Q: The target is the delta subunit of coenzyme F420-reducing hydrogenase from Archaeoglobaceae.

Target sequence: MTRILGFACQWCAYKAIDLAGQLKLTYPDSIRIVRVPCSGRVDAELILSAFKEGFDGVFVAGCPENECHYRCGNVYAERRVKILKSMLHSMNIEPTRLEFVGISSSDAPGFVRFARMFHERIEKLGKRW

Starting minibinder: QHVFEAVWTKKQMLENVDEMVEFGKEDSGIEYEAPEKDENLSKEEYEKKAEKLFLKILKEFAKRLKKRGIKFRYSIN

Structure prediction before any mutation:
Amino acid sequence: MTRILGFACQWCAYKAIDLAGQLKLTYPDSIRIVRVPCSGRVDAELILSAFKEGFDGVFVAGCPENECHYRCGNVYAERRVKILKSMLHSMNIEPTRLEFVGISSSDAPGFVRFARMFHERIEKLGKRW
Amino acid sequence: QHVFEAVWTKKQMLENVDEMVEFGKEDSGIEYEAPEKDENLSKEEYEKKAEKLFLKILKEFAKRLKKRGIKFRYSIN
């Protein structure tokens, strides 16, 4: 069974996810959401720990670039994901198993579209090991 | 328990050294300084500096992963 872990910034992406629930917009139940105070707090060790624990895909959902409440967190998270994709590649792990996405607080449909796309991607890739 | 093993080619290392420097600073708090490409530094000198720095950052990252029970090995071939 596909297992996906999503870290969602409380100011933007998490609010969009909560709104999706209020609007009864559904997304795959393979996805577990962890609320974080800032996407910049999702460090590389935490992401690798998720893969070690058997998650097949991981995403970090932060504020869009021009809507960040914590000006430095979003930039750090996006850059961190980029170098981590290079590390995954060097470990013979498909880099697209890790994704950063910017989701504004009102964009529940955008989150649902991302979640469905990412679920399908990870299902197609299958188990990492 | 699980062992992550990362292997970069020299080309891949050079393509990623600037982002690895920023990663190292953010992950460890150590103020790494990317080697500058300038007229007084030969290509070989730049590449040696970049590789040394790249490996130094990976060494610190491996230490942090070990504290979390994650084995991480790395090399540049």

A: All structures and binding outcomes here are computer predictions, not measurements.

Q: What happens when the binder's Glu5, which only grazes target Ser90 and Met91 from the first strand, becomes Asn?

A: Predicted affinity rises, and this mutant becomes the reference, the design that further substitutions are made on and compared with. Asn5 makes the same faint contacts, so they don't explain the gain.

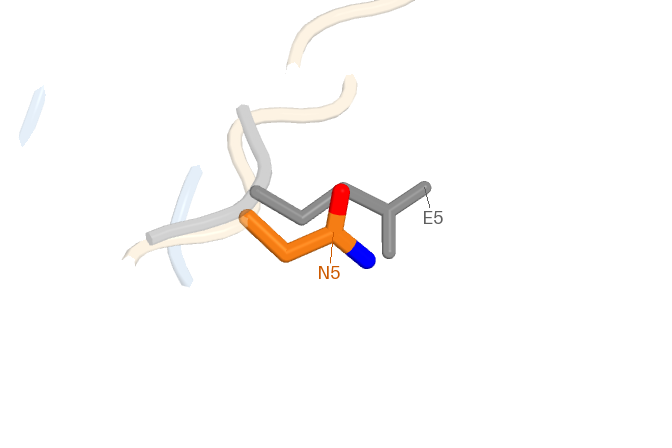
Glu5 to Asn, with the old side chain gray and the new one orange; target residues, blue in close-ups, are too distant to appear here. These views use one predicted model apiece and draw its polar contacts as dashes; some don't hold up in repeat predictions, and the text doesn't count them.

Q: Binder Phe4, on the first strand, rests against target Leu48, Phe51, Lys52, Met91 and Ile93, and Phe72, on the second, meets Met91 too. What about Phe4 to Pro with Phe72 to Leu?

A: The pair is predicted to weaken binding greatly, so the reference stays. The mutant can't be placed reliably on the target. Proline probably strips away hydrophobic packing and disturbs the strand, but its effect can't be separated from that of Leu72.

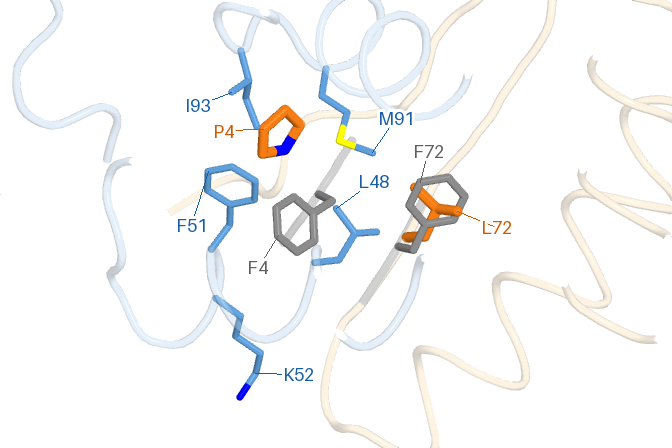
Phe4 to Pro and Phe72 to Leu, overlaid on the reference's pose, with target Leu48, Phe51, Lys52, Met91 and Ile93.

Q: And Trp8 to Tyr? That first-strand tryptophan lies against target Met87 and Ser90.

A: It is expected to help, and Tyr8 joins the reference. The tyrosine packs against target Ser90. Elsewhere, binder Glu22 gains a salt bridge to target Arg79, while binder Ala6 eases away from Ser90. A smaller aromatic ring may sit more comfortably against this target helix.

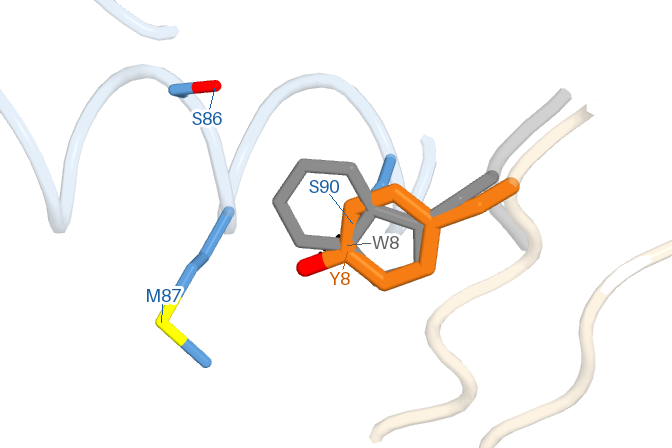
Trp8 to Tyr beside target Ser86, Met87 and Ser90.

Q: In the binder's second helix, Arg64 touches target Glu45 and forms a salt bridge with it. How does Arg64 to Lys fare?

A: Predicted affinity is about the same, and Arg64 stays. Lysine keeps both interactions, suggesting that either long, positive side chain serves.

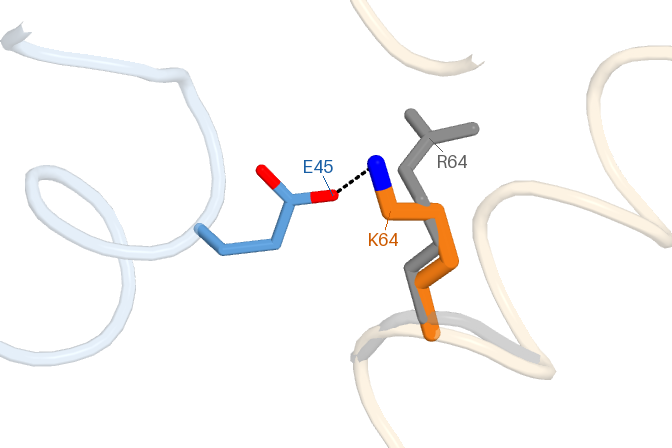
Arg64 to Lys with target Glu45.

Q: What about Phe23 to Leu, in the binder's first helix, where the ring contacts target Ala44, Ile83 and Met87?

A: Little change in binding is expected, so the reference keeps Phe23. Of those partners, leucine reaches only Ile83. New contacts elsewhere may compensate, including a hydrogen bond from binder Asn16 to target Ser86 and packing of binder Asp27 against target Arg80.

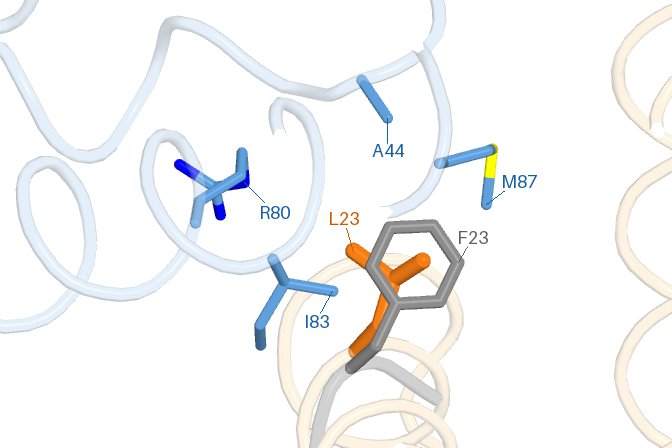
Phe23 to Leu among target Ala44, Arg80, Ile83 and Met87.

Q: In the same helix, Lys25 has no lasting target contact, and Asp27 sits near the target's similarly charged Asp43 and Glu45. What do Lys25 to Arg and Asp27 to Glu do together?

A: They are predicted to strengthen binding, and both carry forward. Arg25 still has no steady partner. Glu27 remains near Asp43, but now packs against target Ala44 and Arg80, forms a salt bridge with Arg80, and hydrogen-bonds to the target's Tyr76 and Ala44 backbone. Binder Arg68 also gains a salt bridge to target Glu45. Glutamate's extra reach is the likely reason, though neither substitution is seen alone.

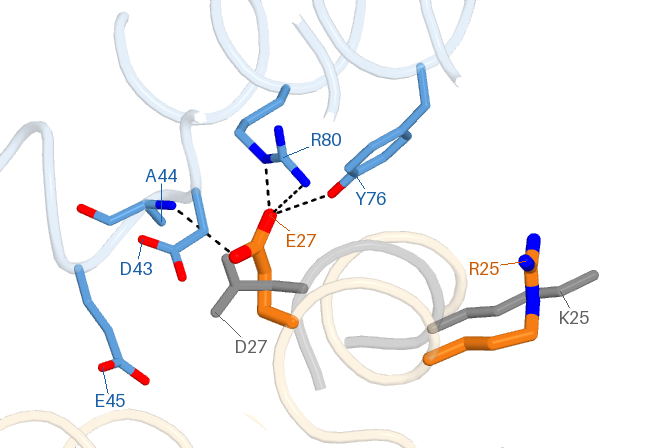
Asp27 to Glu and Lys25 to Arg, with target Asp43, Ala44, Glu45, Tyr76 and Arg80.

Q: Binder Glu19, also in the first helix, forms a salt bridge with target Lys82 and leans on neighboring Ile83. What follows from Glu19 to Phe?

A: Predicted affinity falls sharply, and Glu19 is retained. The ring loses the salt bridge and hardly reaches Ile83, while binder Glu26 and Ile70 lose packing against target Tyr76 and Lys52, respectively. A hydrophobic side chain seems a poor trade for a charge pair here.

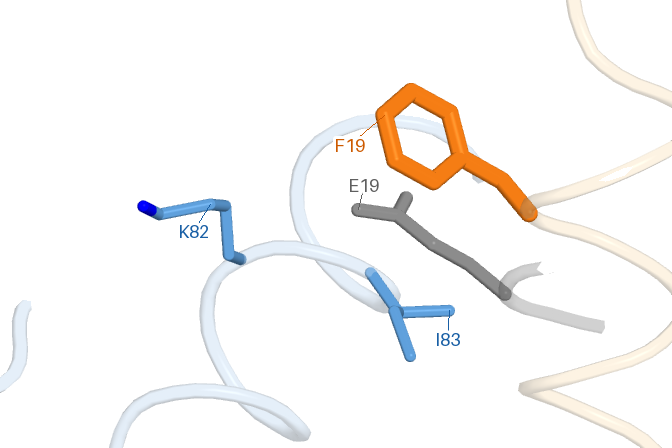
Glu19 to Phe near target Lys82 and Ile83.

Q: How about His2 to Tyr, in a binder loop that touches target Lys52?

A: It is expected to make no real difference, so His2 remains. Tyrosine lies against target Trp129 instead, apparently exchanging one contact for another of similar worth.

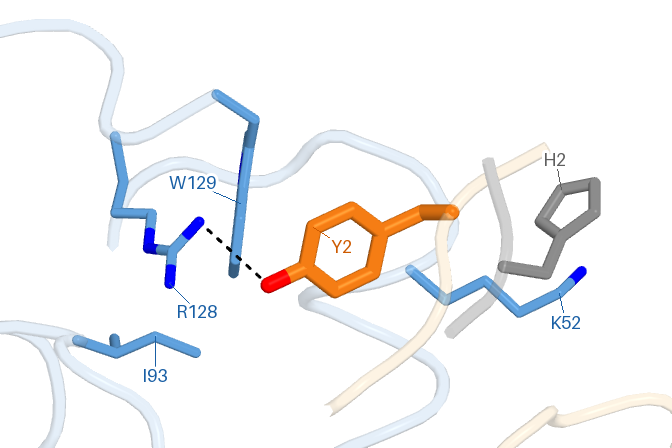
His2 to Tyr with target Lys52, Ile93, Arg128 and Trp129.

Q: In the current reference, binder Tyr8 contacts both Met87 and Ser90 of the target. What does the reversal, Tyr8 to Trp, do?

A: The reversal is expected to hurt, and tyrosine stays. Tryptophan touches the same residues, so the contacts give no clear reason, but the preference agrees with the earlier comparison.

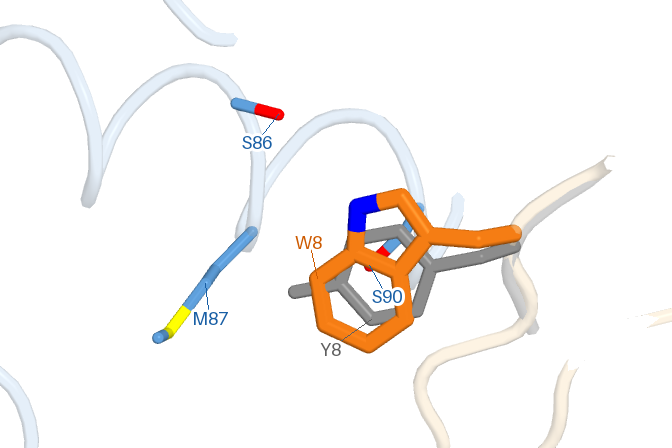
Tyr8 to Trp beside target Ser86, Met87 and Ser90.

Q: Suppose His2 to Glu comes with Asn5 to Glu. The histidine rests on target Lys52, and the asparagine only brushes target Ser90 and Met91.

A: Predicted affinity holds roughly level, and the reference is unchanged. Glu2 scarcely meets Lys52, forming no salt bridge, and Glu5 remains peripheral. Restoring Glu5 shows no net cost here, so either Glu2 offsets it or the advantage of Asn5 depends on the surrounding sequence.

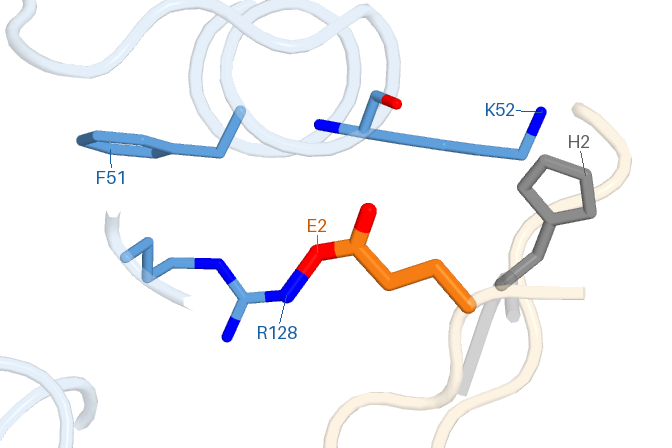
His2 to Glu with target Phe51, Lys52 and Arg128.

Q: Ala6, on the binder's first strand, has only slight contact with target Ser90 and Met91. What about Ala6 to Trp?

A: A large drop in affinity is predicted, so Ala6 stays. Tryptophan packs against target Ile83 and Met87 and hydrogen-bonds to target Ser86, but binder Phe4 loses its hold on target Lys52, Ile93 and Trp129. The added bulk probably shifts the strand, costing more at Phe4 than it gains locally.

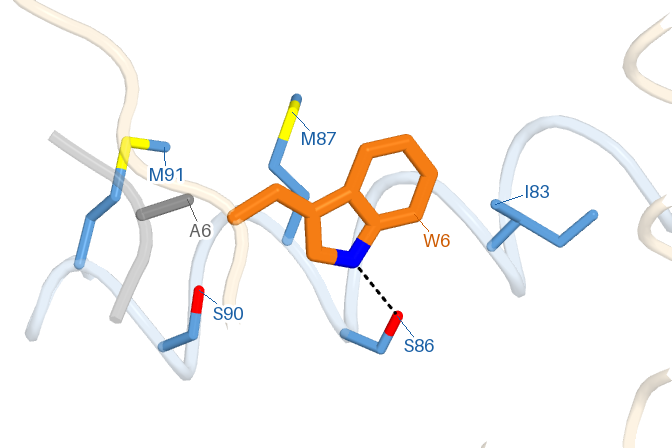
Ala6 to Trp among target Ile83, Ser86, Met87, Ser90 and Met91.

Q: And Gly69 to Asp, where a binder loop just skims target Lys52?

A: Predicted binding hardly moves, and the reference keeps glycine. Asp69 forms a salt bridge and a backbone hydrogen bond with Lys52. If this spot is exposed, those bonds may only just repay the cost of displacing water.

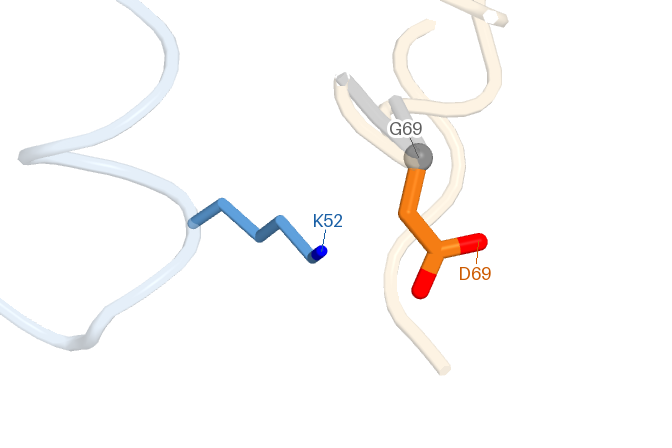
Gly69 to Asp next to target Lys52.

Q: What about Ala6 to Ile with Glu27 to Lys? The alanine grazes target Ser90 and Met91, while the glutamate engages target Ala44, Tyr76 and Arg80.

A: This mutant is predicted to weaken binding and is set aside. Ile6 packs against target Met87 and Met91, and Lys27 trades glutamate's partners for salt bridges to target Asp43 and Glu45. Binder Phe4 loses target Ile93 and Trp129, and binder Val7 exchanges its backbone-to-backbone hydrogen bond with target Ser90 for a different bond to that residue. A shifted strand, the lost Glu27 network or both could be responsible.

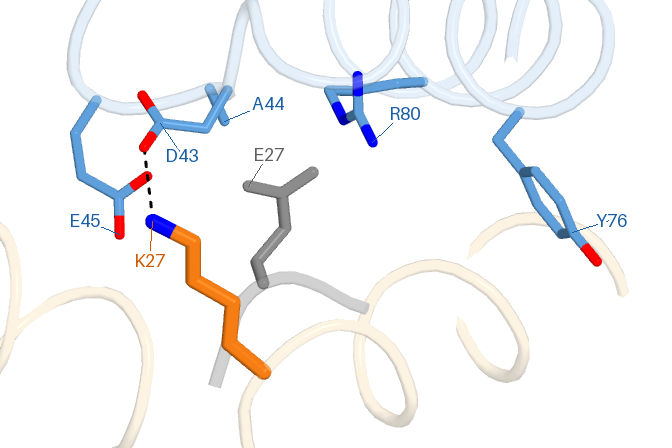
Glu27 to Lys with target Asp43, Ala44, Glu45, Tyr76 and Arg80.

Q: Take that same lightly touching alanine, and Glu19 with its target partners Lys82 and Ile83. How does Ala6 to Val with Glu19 to Ile compare?

A: Predicted affinity falls, and neither is kept. Val6 meets target Met87 and Met91, while Ile19 lies against target Arg79 and Lys82 with no charge to pair with them. Binder Phe4 again sheds contacts, and binder Val7 again loses its bond to the target's backbone. That strand pattern recurs with a larger residue 6, though the missing salt bridge could also explain the decline.

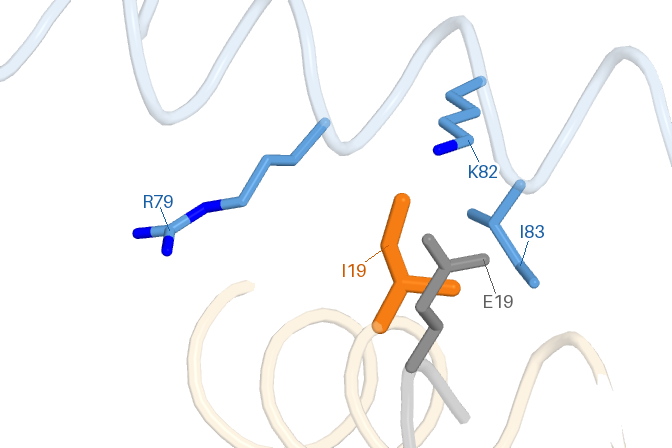
Glu19 to Ile near target Arg79, Lys82 and Ile83.

Q: What does Tyr8 to Asn do, given the ring's contact with target Met87 and Ser90?

A: It is expected to hurt badly, so Tyr8 remains. Asparagine makes only glancing contact with Ser90, and binder Arg64 loses its salt bridge to target Glu45. Position 8 seems to need a sizable packing surface, with tyrosine fitting better than tryptophan.

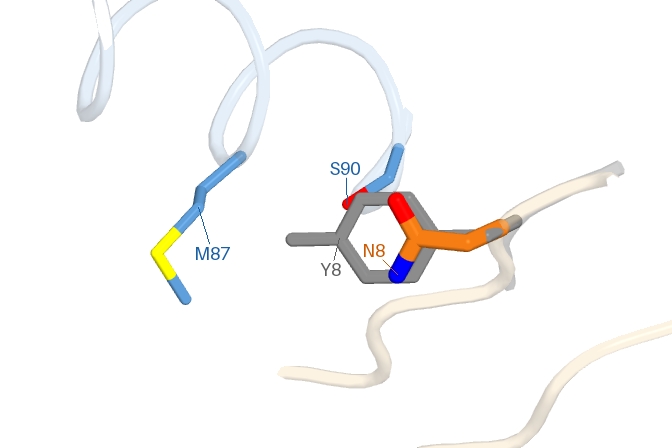
Tyr8 to Asn beside target Met87 and Ser90.

Q: The reference still has that salt bridge between binder Arg64 and target Glu45. What about Arg64 to Tyr?

A: Weaker binding is predicted, and arginine stays. Tyrosine touches Glu45 but cannot form the salt bridge. Since lysine is tolerated, positive charge is probably what counts.

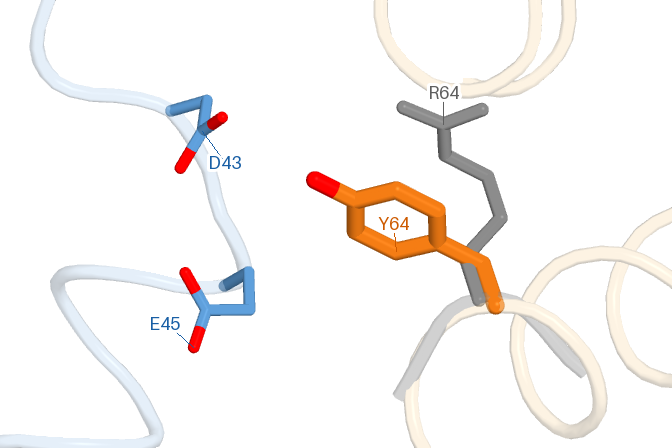
Arg64 to Tyr with target Asp43 and Glu45.

Q: Asn16, in the binder's first helix, only just reaches target Ser86. How does Asn16 to Asp fare?

A: Predicted affinity rises, making this mutant the reference. Asp16 hydrogen-bonds to Ser86 and packs against target Ile83. Binder Gln12 now bonds to both the side chain and backbone of Ser86, and binder His2 meets target Trp129, although binder Glu22 loses its salt bridge to target Arg79. The hydrogen bonding around Ser86 plausibly accounts for the gain.

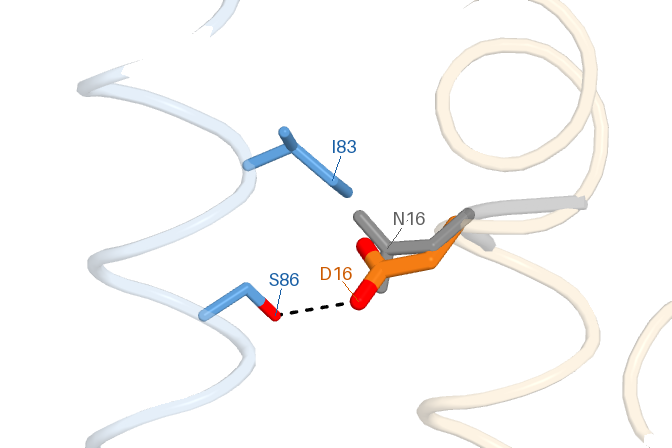
Asn16 to Asp with target Ile83 and Ser86.

Q: Which design ranks highest overall?

A: That Asp16 mutant, whose predicted binding is far stronger than the starting design's. It combines Glu5 to Asn, Trp8 to Tyr, Asn16 to Asp, Lys25 to Arg and Asp27 to Glu.

Its sequence: QHVFNAVYTKKQMLEDVDEMVEFGREESGIEYEAPEKDENLSKEEYEKKAEKLFLKILKEFAKRLKKRGIKFRYSIN

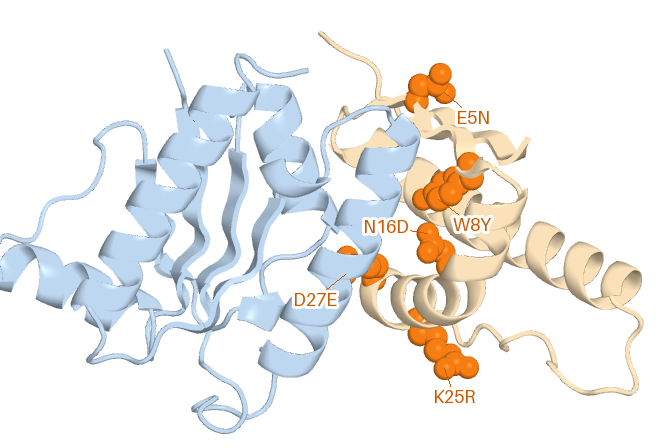
The whole final complex, with the target pale blue, the binder pale orange and side chains that differ from the start as orange spheres.

Q: So what does this target want from a binder?

A: The predictions favor a hydrophobic center with well-matched polar residues around it. Binder Phe4, Phe23, Phe61, Leu65 and Phe72 cover a target surface that includes Leu48, Ile83, Met87, Met91 and Ile93, with leucine also tolerated at 23. Along the binder's first strand, they favor Phe4, a small Ala6 and an aromatic residue at 8, preferably tyrosine, with Val7 bonded to the backbone of target Ser90.

In the binder's first helix, they favor acidic side chains: Asp16 for target Ser86, Glu19 for target Arg79 or Lys82, and Glu27 to reach target Arg80 and the Ala44 backbone. In the second helix, they favor positive charge facing target Glu45, from Arg68 and from arginine or lysine at 64.

Binder positions 2 and 69 appear tolerant. The changes to avoid are bulk at 6, a small polar residue at 8, a hydrophobic residue at 19, loss of charge at 64, and Pro4 combined with Leu72. Added contacts alone don't ensure higher predicted affinity, especially when they come at the expense of Phe4.